User: The target is a DUF6891 domain-containing protein from Phycisphaerales.

Target sequence: MTKDHTTMTTPTTNTTPRSTPRMTPDEVRDAIRAAFRNLRGRGYFCRMNFTCCSTCAWYEVPEGRAGKVVFYHRQDAQHLAEDGCCMLGWSGDGQEICEALREAGLKVEWNGSSDTRIQVASH

Starting nanobody, numbered sequentially: QVQLQESGGGLVQAGGSLRLSCAASGIIFSDYILAWYRQTPGKQRERIAIIVNPSMIKYVDSVKGRFTISRDDAKNTMYLQMNSLIPEDTAVYYCNLRPKDSYGGKPFWGRGTQVTVSS

Expert: All structures and effects described here are computed, with none measured experimentally.

User: The first design combines M56R in the nanobody's CDR2 with K100H in CDR3. M56 rests on target Y59, while K100 lies against target T55 and hydrogen-bonds to it through its backbone. What happens?

Expert: Predicted binding is stronger, making this the current lead. R56 still rests on Y59, and H100 packs against and hydrogen-bonds to T55. Nanobody P99 gains a backbone hydrogen bond to target S54, and nanobody Y103 reaches target D76. Neither substitution can be credited alone.

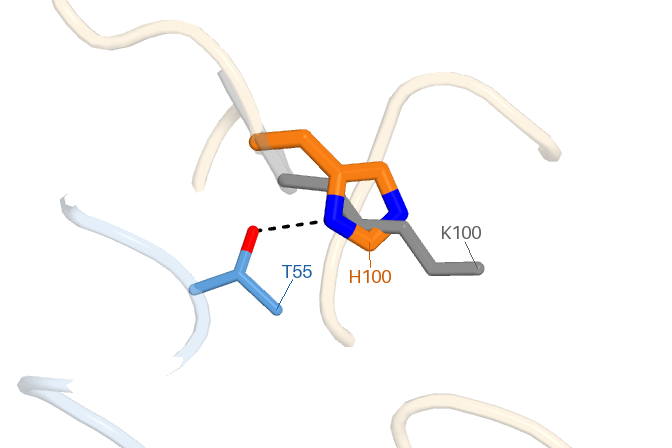
K100H beside target T55, with the old side chain gray, the new one orange and target residues blue. Here and below, any dashes link polar atoms that lie close in one sampled model; the text counts only contacts that most of the models share.

User: What about V52F? This CDR2 valine sits against target T55 and Y59.

Expert: It is predicted to be very harmful. No reliable binding pose emerges, perhaps because an aromatic ring is too bulky for the space against the target helix.

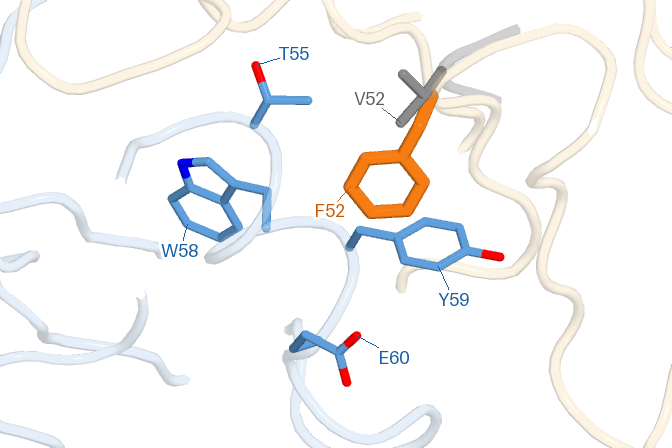
V52F laid onto the earlier pose, with target T55, W58, Y59 and E60.

User: Suppose I57L in CDR2 comes with G105A in CDR3. I57 only grazes target Y59, and G105 grazes target R117.

Expert: Predicted affinity decreases sharply, and the model cannot place the nanobody with confidence. Such faint contacts don't explain this. The loop may need glycine's flexibility, but the two substitutions aren't separated here.

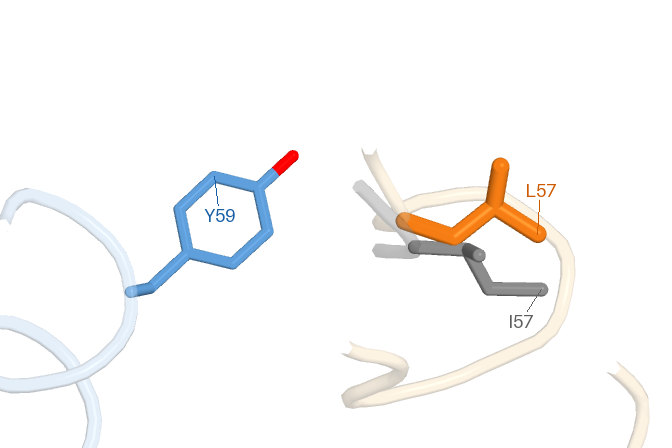
I57L near target Y59.

User: And nanobody Y59E with Y103R? The nanobody's Y59, in CDR2, hardly meets target E63. Y103, in CDR3, hydrogen-bonds to target D76 and packs against D76, H79 and M87.

Expert: The pair is predicted to be strongly deleterious, leaving no dependable pose. Glutamate could repel E63, and arginine removes a well-packed ring; either might be responsible.

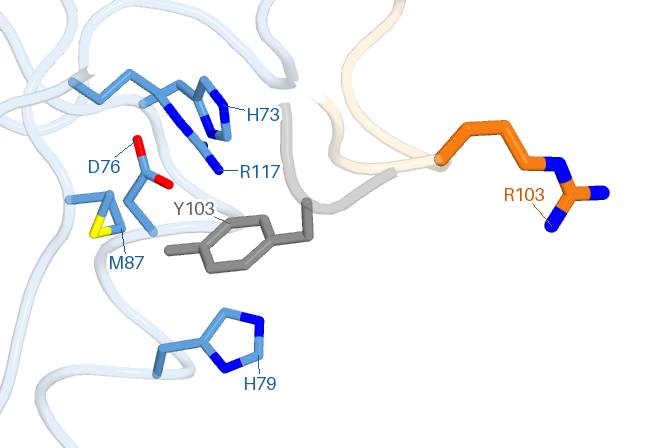
Y103R laid onto the earlier pose, with target H73, D76, H79, M87 and R117.

User: How does Y103W do, with a different ring at that same target patch?

Expert: Predicted binding is weaker. W103 finds no stable contact, and nanobody P99 loses its bond to target S54. Tryptophan is larger and lacks tyrosine's hydroxyl, so it probably fits this partly polar patch less well.

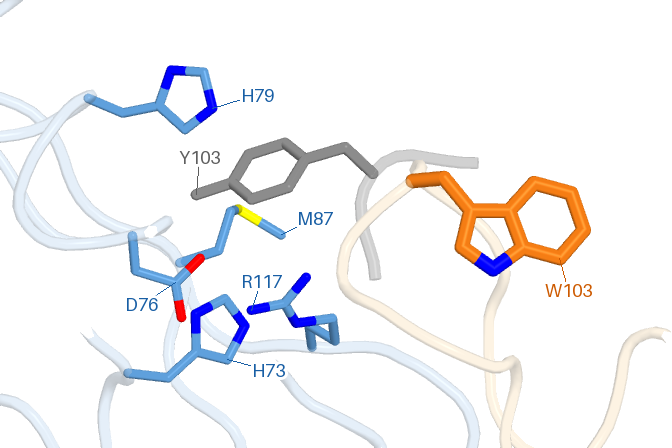
Y103W with target H73, D76, H79, M87 and R117.

User: What if CDR2 takes R56L and I57T? R56 leans on target Y59, which I57 just brushes.

Expert: Together they are predicted to be very harmful. The complex has no trustworthy pose. Methionine and arginine both offer Y59 a long, flexible chain that leucine may not match, though I57T could also be at fault.

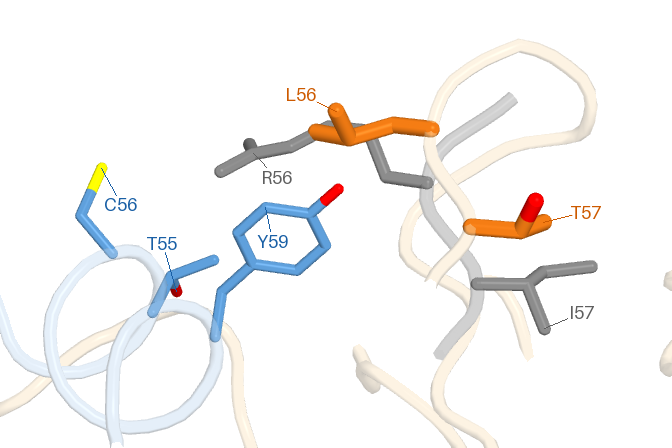
R56L and I57T with target T55, C56 and Y59.

User: H100 packs against target T55 and hydrogen-bonds to it. What does H100S do?

Expert: Predicted affinity decreases steeply, with no convincing pose. Serine can hydrogen-bond, but is probably too short to cover T55 as histidine or lysine does.

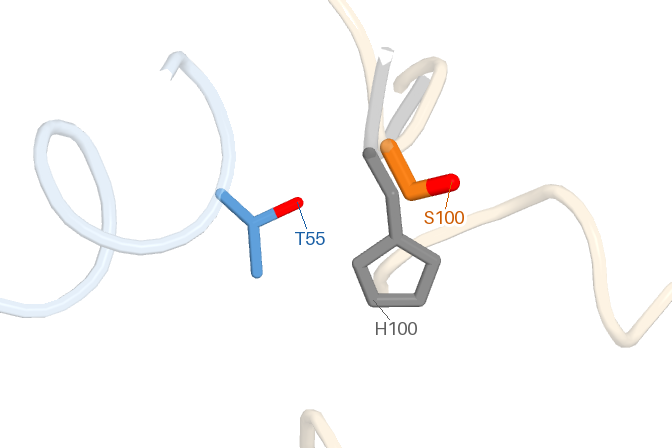
H100S beside target T55.

User: And H100I, at that same T55 contact?

Expert: This is predicted to be highly deleterious, again without a credible pose. Isoleucine has bulk, but is nonpolar and branches near the backbone. The position seems to favor both reach and polarity, so the current lead keeps H100.

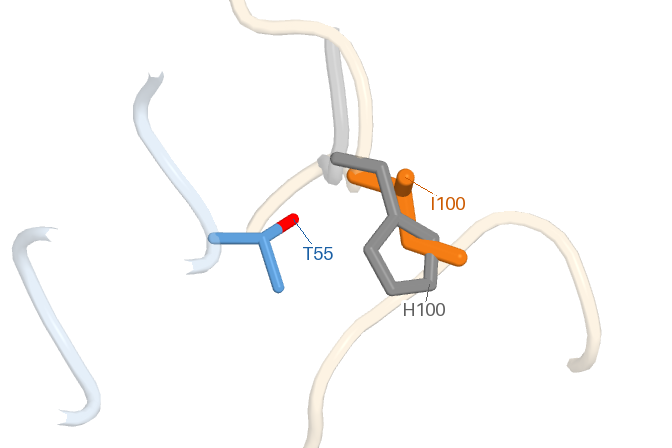
H100I beside target T55.

User: P107 in CDR3 lies against the target loop at D115 and R117. How does P107K fare?

Expert: Predicted binding is much weaker. K107 packs on target S114 and D115 and hydrogen-bonds to both backbones. However, nanobody P99, S102 and Y103 lose their hydrogen bonds to target S54, H73 and D76, respectively. Accommodating the long lysine may pull the rest of CDR3 out of position.

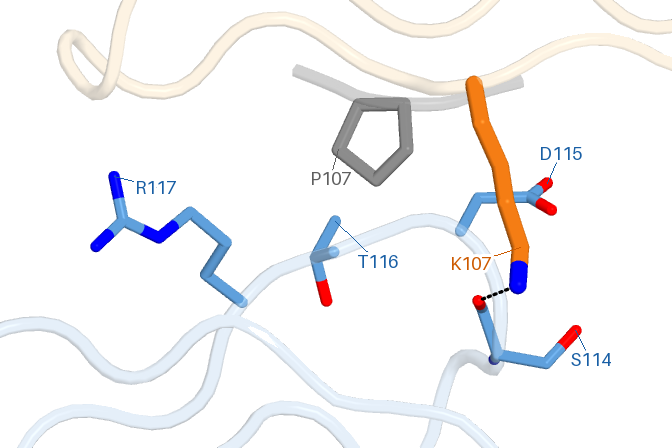
P107K with target S114, D115, T116 and R117.

User: What about R56P, replacing the arginine that rests on target Y59?

Expert: It is predicted to be severely harmful, and no clear pose forms. Proline lacks the long chain and constrains the backbone, which may distort CDR2.

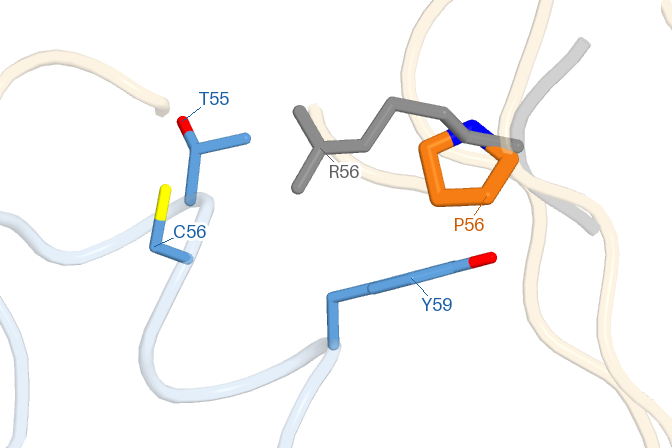
R56P laid onto the earlier pose, with target T55, C56 and Y59.

User: Take I33L in CDR1 with P107S in CDR3. I33 packs against target T55 and W58, and P107 against target D115 and R117.

Expert: Predicted affinity increases, and this design becomes the current lead. L33 keeps both contacts, while S107 hydrogen-bonds to the backbone of D115, partly through its own backbone. Unlike proline, serine has a backbone NH to offer, which may help, although I33L could contribute too. The gain comes even though nanobody P99, Y103 and W109 lose hydrogen bonds.

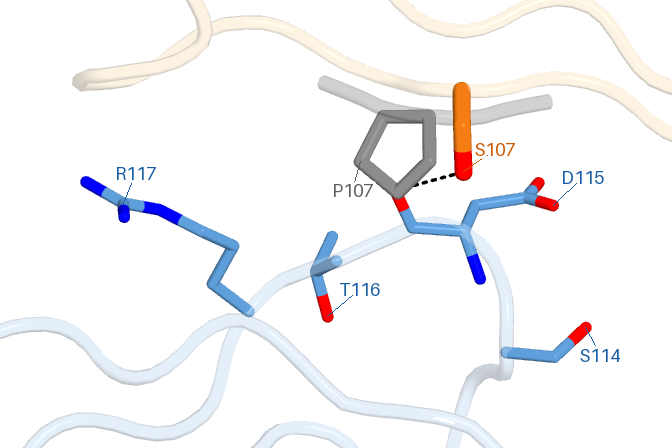
P107S with target S114, D115, T116 and R117.

User: F108 in CDR3 has only a glancing contact with target D115. What does F108K do?

Expert: It is predicted to be beneficial and joins the current lead. K108 is still barely in contact, but nanobody Y103 regains its bond to target D76, and S107 trades one hydrogen bond for packing on D115. The effect may be indirect, through loop shape or a positive charge near the acidic D115.

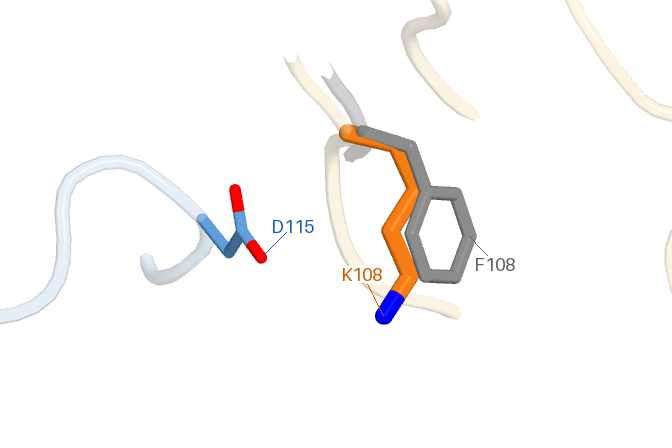
F108K near target D115.

User: And S107N? The serine packs on target D115 and shares a backbone hydrogen bond with it.

Expert: The substitution is predicted to be neutral, so S107 stays. N107 makes the same contacts, and nanobody framework residue Q44 now touches target G67. A bond between backbones plausibly works with either compact polar side chain.

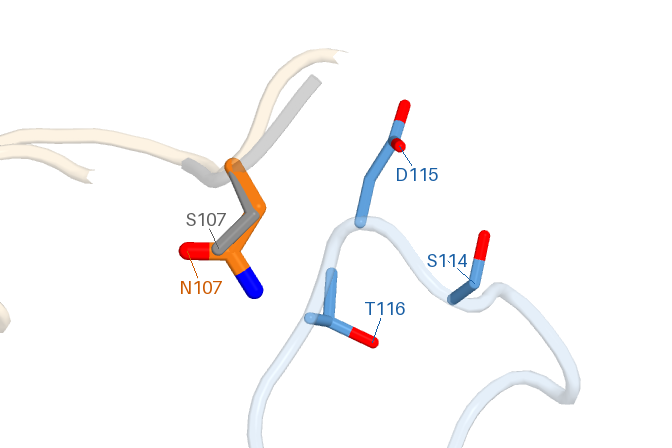
S107N with target S114, D115 and T116.

User: S102 in CDR3 hydrogen-bonds to target H73 and R117 and packs against R117. How about S102D?

Expert: This is predicted to be helpful, giving a new current lead. D102 keeps the H73 bond, forms a salt bridge with R117 and packs against target S54, while nanobody P99 recovers its backbone bond to S54. Pairing a negative charge with the arginine likely steadies the loop.

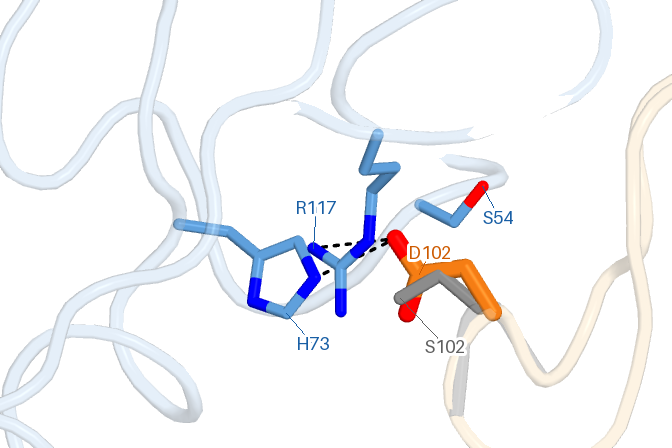
S102D with target S54, H73 and R117.

User: What happens with V52Y and H100S together? Nanobody V52 contacts target T55 and Y59, and H100 packs on and hydrogen-bonds to T55.

Expert: Predicted binding is far weaker. Y52 hydrogen-bonds to T55 and packs against target T55, C56 and Y59, but S100 scarcely reaches T55, and nanobody I50 loses target W58. H100S was already damaging alone in an earlier lead, so tyrosine's own effect is uncertain; its new contacts don't rescue the pair.

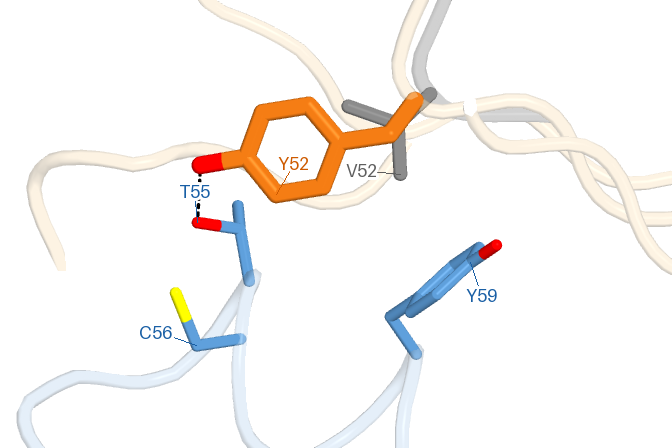
V52Y with target T55, C56 and Y59.

User: What about I57L alone, where the isoleucine skims target Y59?

Expert: It is predicted to be harmless, with no real gain, so I57 is retained. L57 makes a backbone hydrogen bond to Y59, and nanobody K58 forms a salt bridge with target E63. This points toward G105A as the problem in the earlier pair, though the lead has changed since.

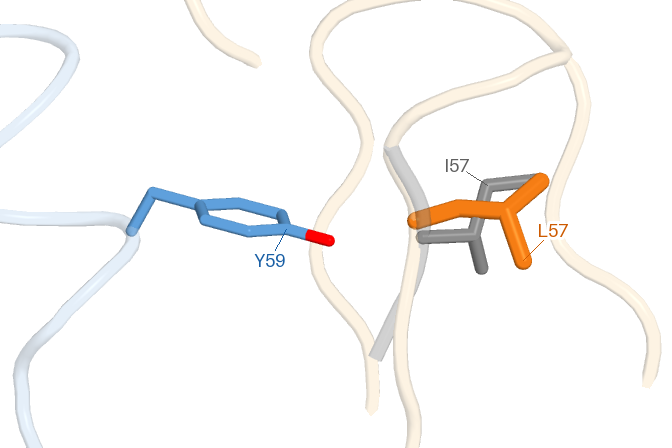
I57L near target Y59.

User: D102 touches target S54, hydrogen-bonds to H73 and forms a salt bridge with R117. What does D102Q do?

Expert: Predicted affinity decreases greatly. Q102 holds no lasting contact, and nanobody P99, H100 and Y103 each lose an interaction. Uncharged serine worked here, so glutamine's extra length probably matters as well as the lost charge.

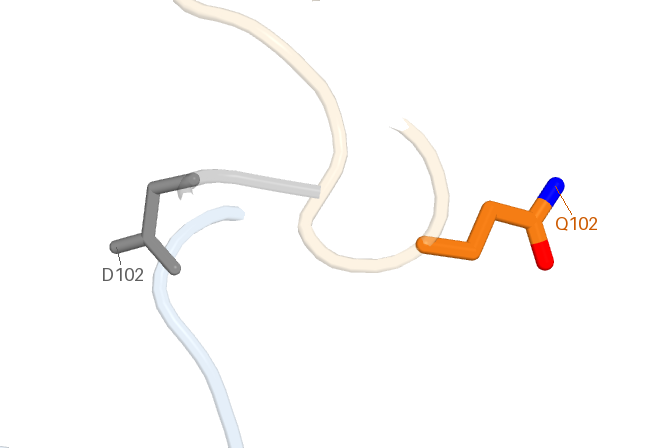
D102Q with the old nanobody laid onto the new pose, and no target residue close enough to be drawn.

User: Which design is best overall?

Expert: The one carrying I33L, M56R, K100H, S102D, P107S and F108K. Its predicted binding is much stronger than the starting nanobody's, and its interface is modelled with confidence.

Final sequence: QVQLQESGGGLVQAGGSLRLSCAASGIIFSDYLLAWYRQTPGKQRERIAIIVNPSRIKYVDSVKGRFTISRDDAKNTMYLQMNSLIPEDTAVYYCNLRPHDDYGGKSKWGRGTQVTVSS

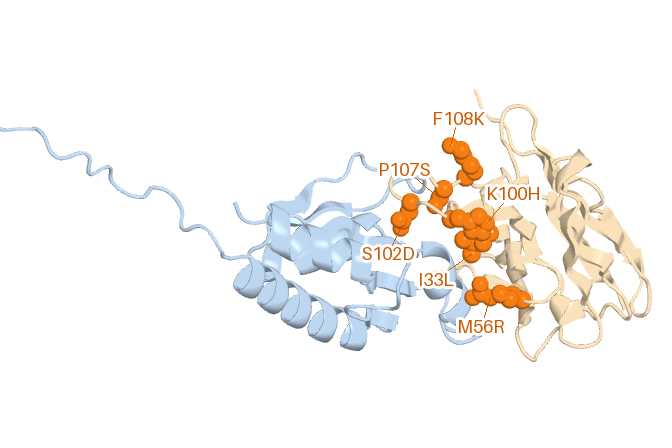
The whole final complex, with the target pale blue, the nanobody pale orange and side chains that differ from the start as orange spheres.

User: What does this target want from a binder?

Expert: The predictions favor covering the target helix at T55, W58 and Y59 with aliphatic side chains at nanobody positions 33, 50 and 52, a long chain at 56 and histidine at 100. Nanobody R47, K58 and R98 also contact this region, though none was varied.

In CDR3, they favor a short acidic residue at 102 for target H73 and R117, and tyrosine at 103 for target D76, H79 and M87. Position 107 suits serine or asparagine, bonding backbone to backbone with target D115, and lysine is preferred over phenylalanine at 108.

They argue against phenylalanine at 52, proline at 56, serine or isoleucine at 100, glutamine at 102, tryptophan at 103 and lysine at 107, and more tentatively against replacing G105. Extra local contacts are not enough when the rest of CDR3 loses its hold.